# A nanobody at the surface of a LytTR-type domain

The starting design is a nanobody that rests its CDR loops on a bacterial HTH LytTR-type domain-containing protein. The complexes described here are models, and every binding outcome is a prediction drawn from them.

Target: MSSKVLIISNANELVRVKPERIVYVESDGNYSTMVLHDKTEHVFTMNLAHCQQMMEDQLGKEAMTFIRIGKSLIVNRAYIFKINVNKQQLVMSNMEVNQAFTLQASKEALKQLKTLIESEKEGKL

Starting design: QVQLQESGGGSVQPGGSLTLSCAASGYTDSIYLMGWFRQAPGKENEGVAAIDSDEGYTTYADSVKGRFTISRDNAKDTVYLRMNSLKPEDTAIYYCASVLYGGRGWRNPDYWGQGTQVTVSS

Backbone model:
């Protein structure tokens, strides 16, 4: 299935990004920061629930790679390298440039995510 | 674990109204999204409406926009679906569903209720 392109636009700016470049989206409630595979960031004025719906609307089934892991965090499961429940640690890795992103999430959310990955036949990172 | 219990189904005439309720119990703090699916005879399951537990953001299927309203009562971990202007094509088993942080997402919810029948016929 071919990848779609996510478009984020406002009065002054338009950003086009392929979903496979997005590692995670983090929110402070009013602003969301999209972090890409090369660690570049894009900040936009959208709460996380709205961001999640925008991704669903534009990407359809491809949006299933993005997992809401907490009130402030959406991650791309294709980048998950390591889950440590006891340390509340989620390590994301971009194999192309050997970069790692270490994120924090609740034990409960990480347990659920670990179970999800264990139960599914997923594509490779 | 999360348990979901629906209520409020029944039979009405076209143009009528019903309100469905879904009460969540168990580890409800892990739920970020709750809502409703429906399955009509011989058809696939379809999402109807969902509400975000943190921000209250709502979504609706195109077929129900303007007629159905989803709402919640966080103190009771309860979600409601008010269905107005009901049509025969709204006849289905309605299922409550929930998605957890770290879960599969709205296309494949983590927990389901048992379903409640809604029948719209003259």
């Amino acid at each position: 299935m071919s990848s779609k392109v996510l478009i984020i636009s406002n009065a002054n700016e338009l950003v086009r990004v392929k979903p496979e470049r997005i590692v995670y989206v983090e929110s402070d409630g009013n602003y969301s920061t999209m972090v890409l595979h090369d660690k570049t960031e894009h900040v936009f004025t959208m709460n996380l629930a709205h961001c999640q719906q925008m991704m669903e609307d534009q990407l359809g089934k491809e949006a299933m790679t993005f997992i809401r892991i907490g009130k402030s965090l959406i991650v791309n499961r294709a980048y998950i390298f390591k889950i440590n429940v006891n340390k509340q640690q989620l390590v994301m890795s971009n194999m192309e440039v050997n970069q790692a992103f270490t994120l924090q999430a609740s034990k409960e959310a990480l347990k659920q995510l670990k179970t999800l990955i264990e139960s599914e036949k997923e594509g490779k990172l | 674990q999360v348990q979901l219990q629906e209520s409020g189904g029944g039979s009405v005439q076209p143009g009528g109204s019903l309100t469905l309720s879904c009460a969540a119990s168990g580890y409800t703090d892990s739920i970020y999204l709750m809502g409703w699916f429906r399955q009509a005879p011989g058809k696939e399951n379809e999402g109807v409406a969902a509400i975000d537990s943190d921000e209250g953001y709502t979504t609706y299927a195109d077929s129900v926009k303007g007629r159905f309203t989803i709402s919640r009562d966080n103190a009771k971990d309860t979600v409601y679906l008010r269905m107005n202007s009901l049509k025969p094509e709204d006849t289905a088993i309605y299922y409550c569903a929930s998605v957890l942080y770290g879960g599969r997402g709205w296309r494949n919810p983590d927990y389901w209720g048992q379903g409640t029948q809604v029948t719209v016929s003259s």

Residues are numbered sequentially along each chain, without an antibody numbering scheme. The binder's CDR2 lies against the target helix bearing Ala49, His50 and Gln53, while Tyr32 of CDR1 hydrogen-bonds to the target's Gln52. The binder's Asp52 and Asp54 form salt bridges with the target's Arg68. CDR3 follows the strand containing that arginine and reaches the target's Glu56, Met64 and Leu116.

Every edit is made to the binder, and each mutant is built from and compared with the running best, initially the starting design.

## CDR2 and CDR3 around the target's Ala49 and Arg68

Problem: What happens when Glu55 goes to Gly?

Solution: The mutant ranks far worse. Glu55 lies against the target's Asn47 and hydrogen-bonds to the backbone of Ala49. With glycine, the model finds no reliable placement for the binder. Losing the side chain may both remove an anchor and loosen CDR2.

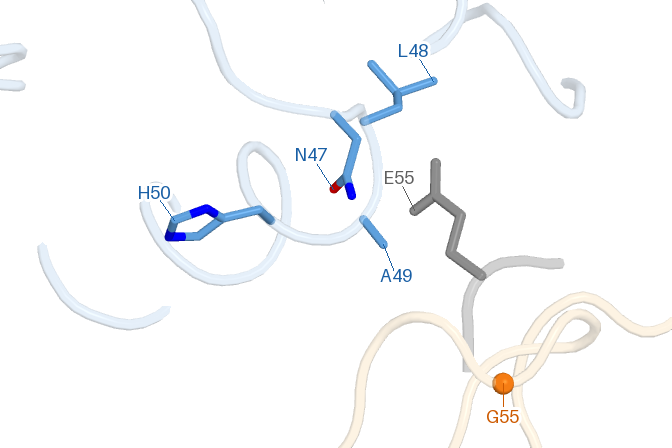
Glu55 to Gly, overlaid on the earlier pose near the target's Asn47 and Ala49, with the old side chain gray, the new residue orange and target residues blue. Throughout, dashed lines are the polar contacts of just the one model drawn; the text goes by what most predictions agree on, which may be fewer bonds.

Problem: How does Tyr57 to Phe fare together with Gly102 to Asn?

Solution: The pair is predicted to be very damaging. Tyr57 covers the target's Ala49, His50 and Gln53, and Gly102 makes backbone hydrogen bonds with Arg68 and Leu113. The mutant's pose is uncertain, and the loss of the tyrosine hydroxyl cannot be separated from the added bulk at 102.

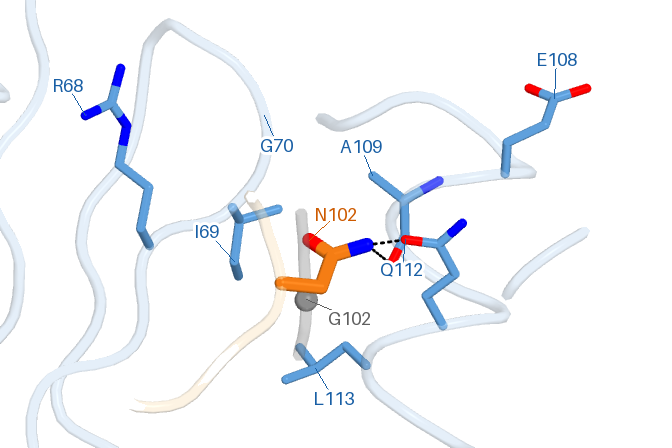
Gly102 to Asn beside the target's Arg68, Ile69 and Leu113.

Problem: What about Glu55 to Met with Arg107 to Lys?

Solution: This is expected to be a much weaker binder. Methionine lacks the carboxylate that Glu55 offers the target's Ala49 backbone. Lysine keeps the charge but shortens Arg107, which forms a salt bridge with the target's Glu56 and lies along Gly60, Lys61 and Met64. No dependable pose emerges, and either edit could be responsible.

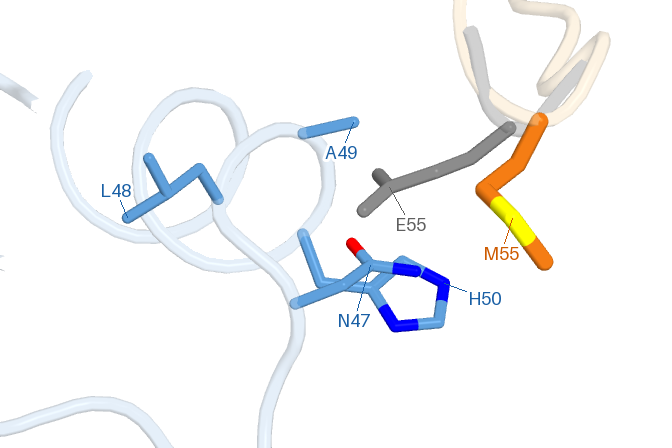
Glu55 to Met near the target's Asn47, Ala49 and His50.

Problem: What does Glu55 to Asn do?

Solution: It ranks better and becomes the running best. The shorter, neutral side chain gives up the hydrogen bond to the target's Ala49 and only grazes Asn47 and Ala49, so the contacts do not explain the gain.

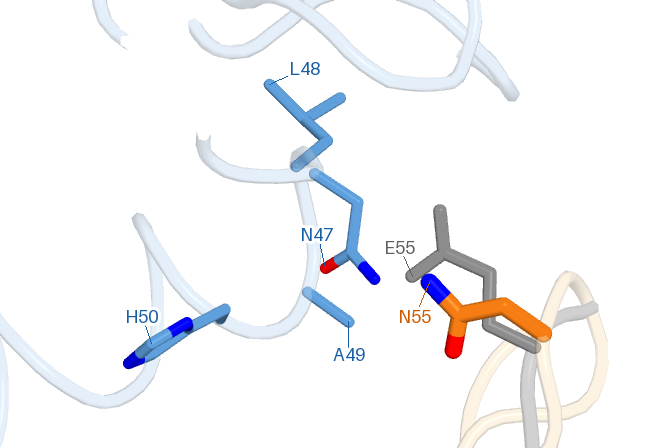
Glu55 to Asn near the target's Asn47, Leu48 and Ala49.

Problem: With Asn55 in place, how do Asp52 to Tyr and Arg104 to Val perform?

Solution: The modelled interface improves, and both edits are carried forward. Tyr52 still touches the target's Ala49 but trades the salt bridge with Arg68 for a hydrogen bond to Gln53. Val104 keeps the contact with the target's Leu116 and adds Met64, a nonpolar pairing that plausibly suits valine. Elsewhere, the binder's Arg107 gains a hydrogen bond to the Gly60 backbone, and its Asp54 leaves Lys71. Neither edit can be credited alone.

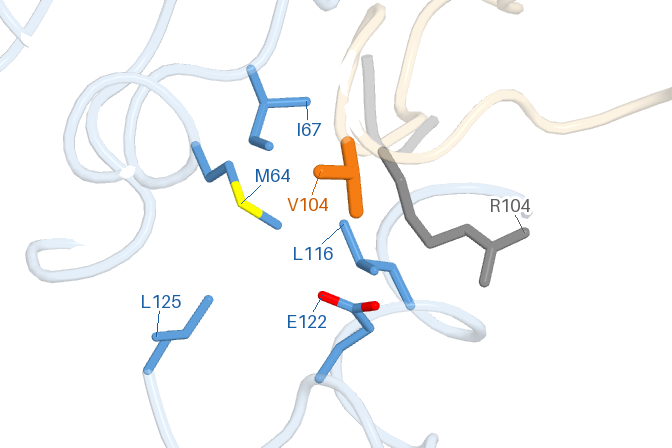
Arg104 to Val beside the target's Met64, Ile67 and Leu116.

Problem: What is the effect of Tyr101 to Pro?

Solution: The mutant is predicted to bind far worse. In the running best, Tyr101 spreads across the target's Arg68, Ile69, Gly70, Lys71 and Ala109. Proline cannot cover that area and restricts the backbone, which may be why the binder has no convincing placement.

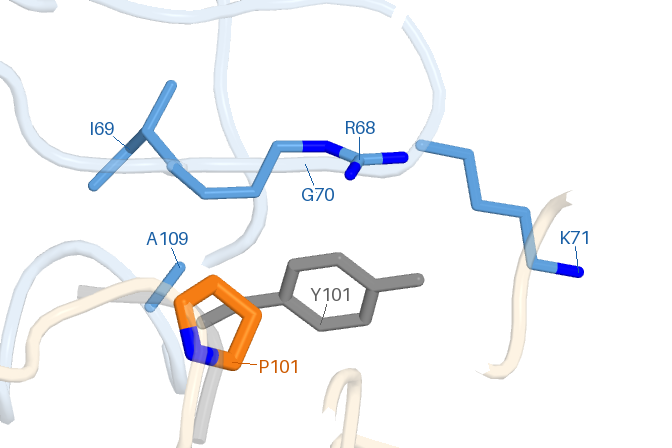
Tyr101 to Pro, overlaid on the earlier pose along the target's Arg68 to Lys71.

## CDR2 against the target's Asn47 and Gln53

Problem: What follows from Tyr52 to Asp combined with Asn55 to Lys?

Solution: The mutant ranks far worse, with no trustworthy pose. It removes the ring that reaches the target's Ala49 and Gln53, and the amide at 55 that by now hydrogen-bonds to Asn47. Earlier designs accommodate Asp52, so a positive lysine near the target's Arg68 is a suspect, though it is not tested alone.

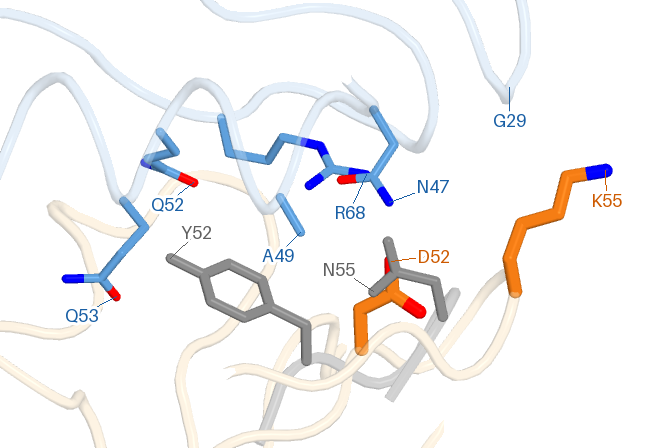
Tyr52 to Asp and Asn55 to Lys near the target's Asn47, Ala49, Gln53 and Arg68.

Problem: How does Tyr52 to Ala compare?

Solution: It is predicted to be very damaging, and the binder's position becomes uncertain. A methyl group offers little surface to the target's Ala49 and no hydrogen bond to Gln53. Both aspartate and tyrosine make a polar contact from here, suggesting that the position needs one.

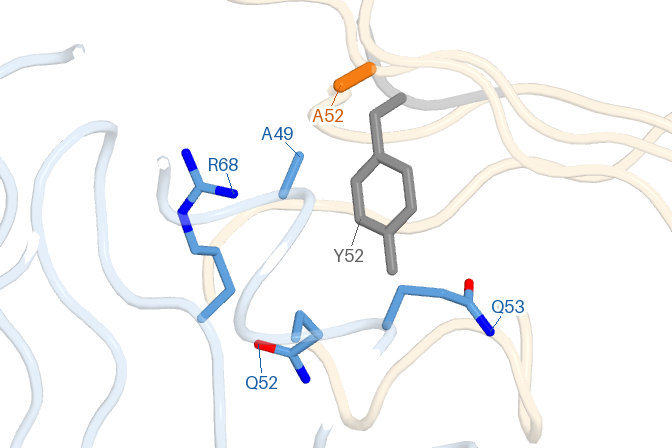
Tyr52 to Ala near the target's Ala49, Gln52 and Gln53.

## CDR3 between the target's strand and the Leu116 helix

Problem: What comes of Gly103 to Leu with Val104 to Met?

Solution: A much weaker binder is expected. Gly103 only brushes the target's Ile67, Gln112 and Leu116, while Val104 sits against Met64 and Leu116. The model cannot place the mutant with confidence. Since the longer arginine fits at 104 in earlier designs, crowding by Leu103 is a plausible but unproven cause.

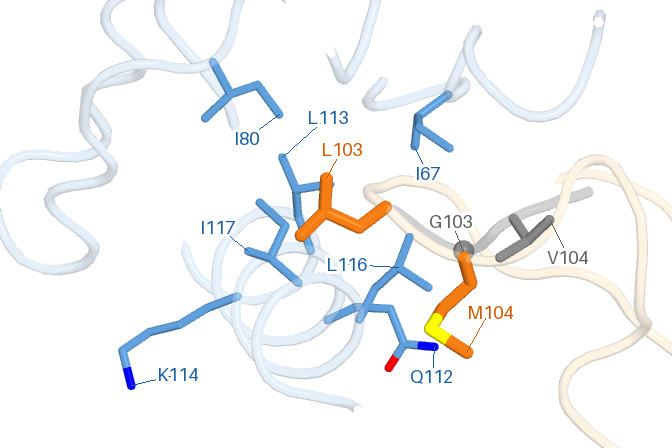
Gly103 to Leu and Val104 to Met, overlaid on the earlier pose near the target's Ile67, Gln112 and Leu116.

Problem: What does Gly102 to Phe change?

Solution: The modelled interface deteriorates sharply, leaving no reliable pose. Gly102 hydrogen-bonds backbone to backbone with the target's Arg68. That close approach may leave little room for a ring unless the neighboring residues shift.

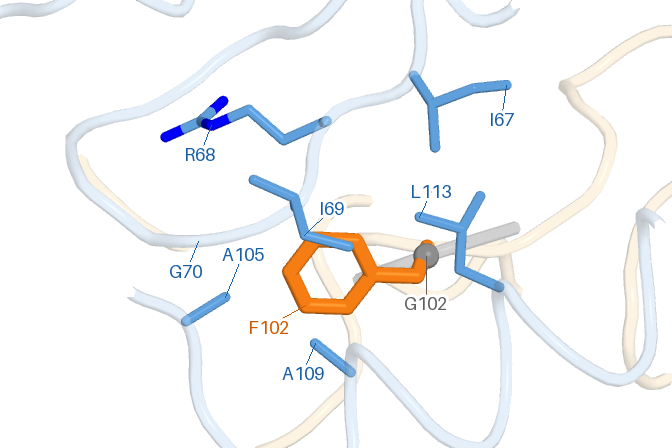
Gly102 to Phe, overlaid on the earlier pose near the target's Arg68, Ile69 and Leu113.

## The loops surrounding the target's Arg68

Problem: How do Asn55 to Glu and Thr59 to Val fare together?

Solution: They are predicted to be advantageous, and this mutant becomes the running best. Glu55 replaces the hydrogen bond to the target's Asn47 with packing on Asn47 and Ala49, a hydrogen bond to the Ala49 backbone and a salt bridge with Arg68. Val59 rests on the target's Gln53, as threonine does. The binder's Asp54 loses its Arg68 bridge and returns to Lys71, and its Arg107 loses the hydrogen bond to Gly60. Glutamate may suit a loop that now lacks Asp52, but valine's share of the gain is unknown.

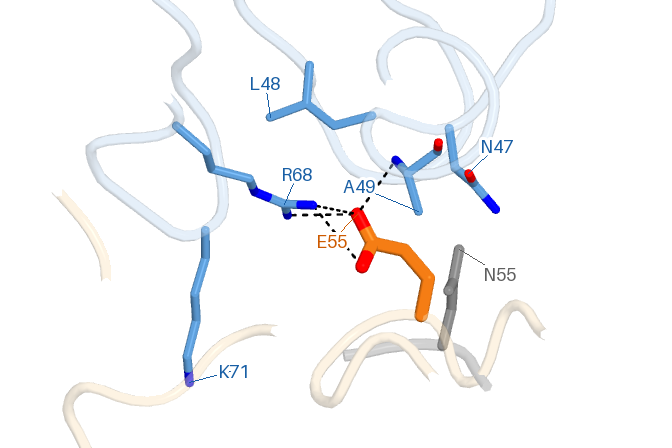
Asn55 to Glu near the target's Asn47, Ala49 and Arg68.

Problem: What happens with Tyr101 to Gln?

Solution: It ranks far worse, and its pose is unresolved. Glutamine has none of proline's backbone restriction, yet it also fares badly. The broad ring lying over the target's Arg68 to Lys71 and Ala109 therefore seems to be what matters.

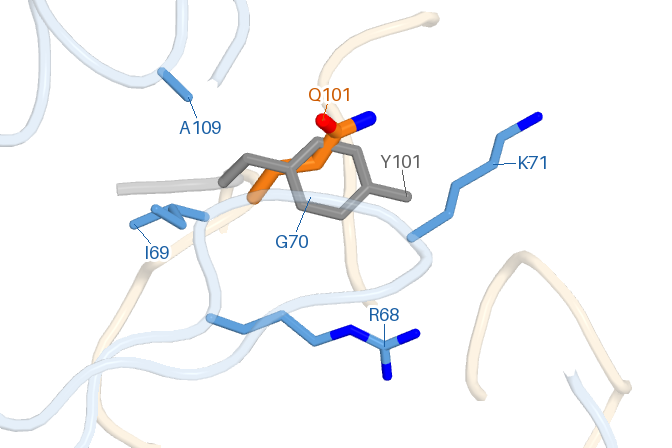
Tyr101 to Gln, overlaid on the earlier pose near the target's Arg68, Lys71 and Ala109.

Problem: What is the result of Tyr52 to Ile with Glu55 to Asn?

Solution: The mutant is predicted to bind far worse and lacks a dependable pose. Isoleucine cannot make the tyrosine's hydrogen bond to the target's Gln53, and asparagine cannot form a salt bridge with Arg68. Asn55 is accommodated earlier, which points toward Ile52 without isolating it.

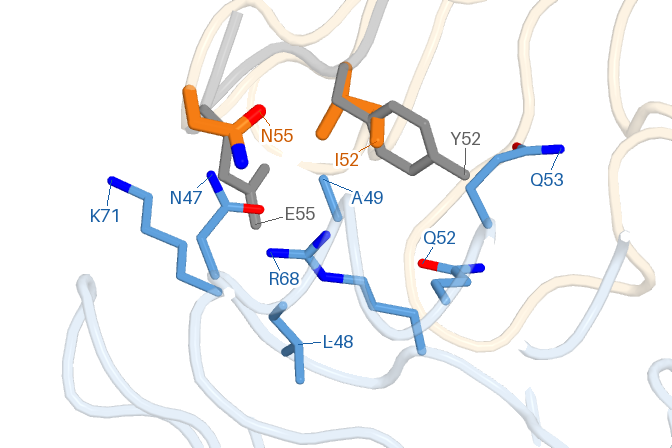
Tyr52 to Ile and Glu55 to Asn, overlaid on the earlier pose near the target's Ala49, Gln53 and Arg68.

Problem: And Tyr52 to Val with Val59 to Ile?

Solution: This mutant ranks far worse. Val52 still touches the target's Ala49 but loses Gln52 and the hydrogen bond to Gln53, and the binder's Tyr32 no longer packs against Gln52. Ile59 keeps its contact with Gln53. The visible losses suggest position 52 as the cause, although both edits may contribute.

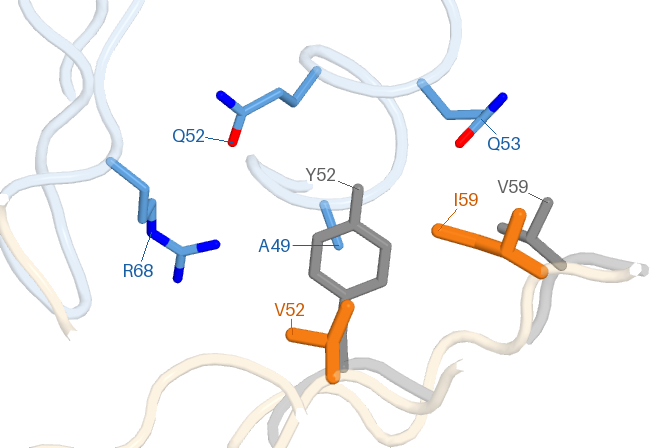
Tyr52 to Val and Val59 to Ile near the target's Ala49, Gln52 and Gln53.

## CDR1 and the CDR3 glycines

Problem: How does Tyr32 to Lys perform alongside Gly103 to Ala?

Solution: The pair is predicted to be very damaging, and the model settles on no clear pose. Tyr32 hydrogen-bonds to the target's Gln52 and leans on Arg68, which could repel a lysine. Alanine adds a methyl group near the target's Ile67, Gln112 and Leu116, and its effect cannot be separated out.

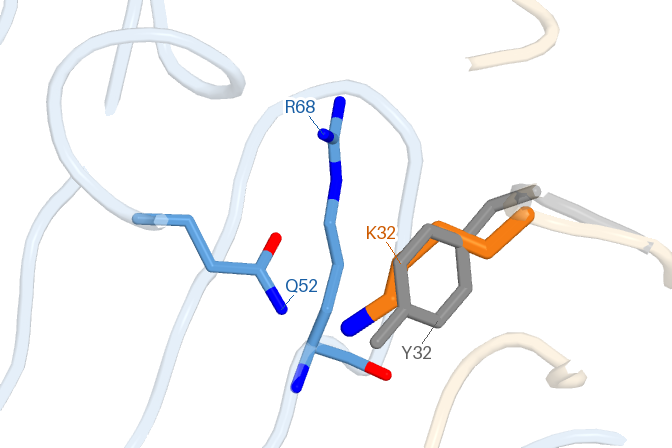
Tyr32 to Lys, overlaid on the earlier pose beside the target's Gln52 and Arg68.

Problem: What about Gly102 to Phe with Gly103 to His?

Solution: The modelled interface deteriorates greatly. Phe102 keeps the backbone bond to the target's Arg68 and reaches Ile69, Ala109 and Gln112, while His103 merely skims Ile67. The binder's Asp54 regains its Arg68 bridge, and its Arg107 hydrogen-bonds to the Glu56 backbone. However, Tyr101 loses the target's Ile69 and Lys71, and Val104 loses Leu116. The added bulk appears to displace more useful contacts than it supplies.

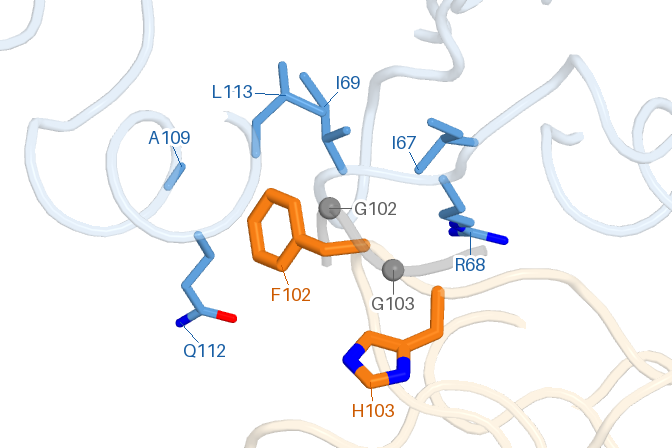
Gly102 to Phe and Gly103 to His near the target's Ile67, Arg68, Ile69 and Gln112.

Problem: What does Gly103 to Ser do?

Solution: It is predicted to be tolerated, ranking about the same, and the running best stays as it is. Serine packs against the target's Gln112, which glycine only brushes. A small polar side chain seems to fit without a clear benefit.

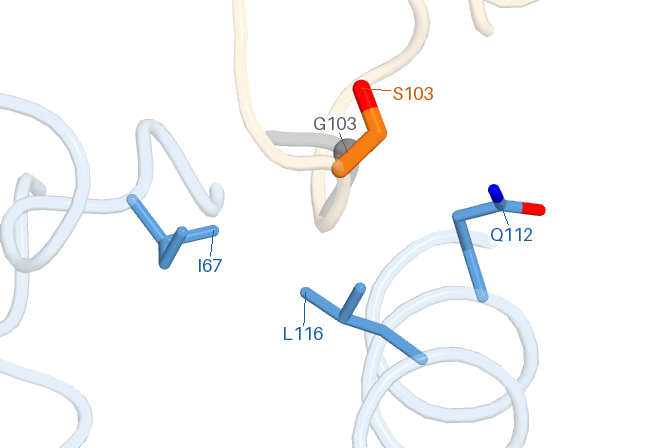
Gly103 to Ser near the target's Ile67, Gln112 and Leu116.

## What the predictions favor

The best design overall carries Asp52 to Tyr, Thr59 to Val and Arg104 to Val, with position 55 back at glutamate. It ranks far better than the start, and its interface is modelled with confidence.

Final design: QVQLQESGGGSVQPGGSLTLSCAASGYTDSIYLMGWFRQAPGKENEGVAAIYSDEGYTVYADSVKGRFTISRDNAKDTVYLRMNSLKPEDTAIYYCASVLYGGVGWRNPDYWGQGTQVTVSS

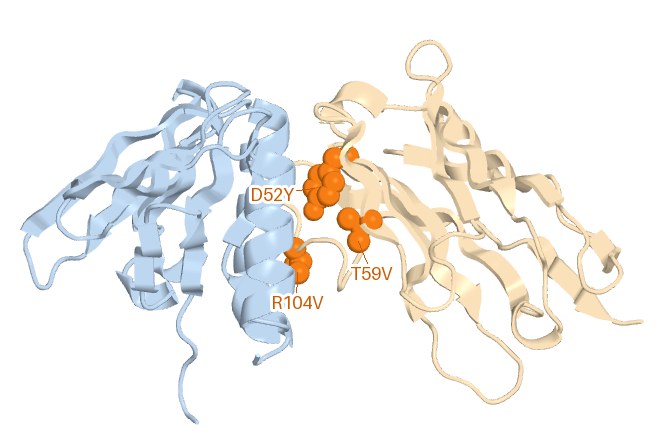
The whole final complex, with the target pale blue, the binder pale orange and the side chains that differ from the start as orange spheres.

Along the target's Ala49 to Gln53 helix, the predictions favor rings that can also hydrogen-bond, as the binder's Tyr32 and Tyr52 do, with Tyr57 and Val59 adding cover. Position 55 suits a polar side chain, and in the best design its glutamate links the target's Ala49 backbone and Arg68.

In CDR3, they favor a broad aromatic residue at 101, glycine at 102 for backbone pairing with the target's Arg68, and glycine or serine at 103. The binder's Val104 matches the nonpolar Met64 and Leu116, its Arg107 pairs with Glu56, and its Asp110 hydrogen-bonds to Gln112.

The predictions argue against replacing the ring at 101, putting glycine at 55 or alanine at 52, and adding bulk at 102. Based on paired edits only, they also discourage branched nonpolar residues at 52, large ones at 103, and lysines near the target's Arg68.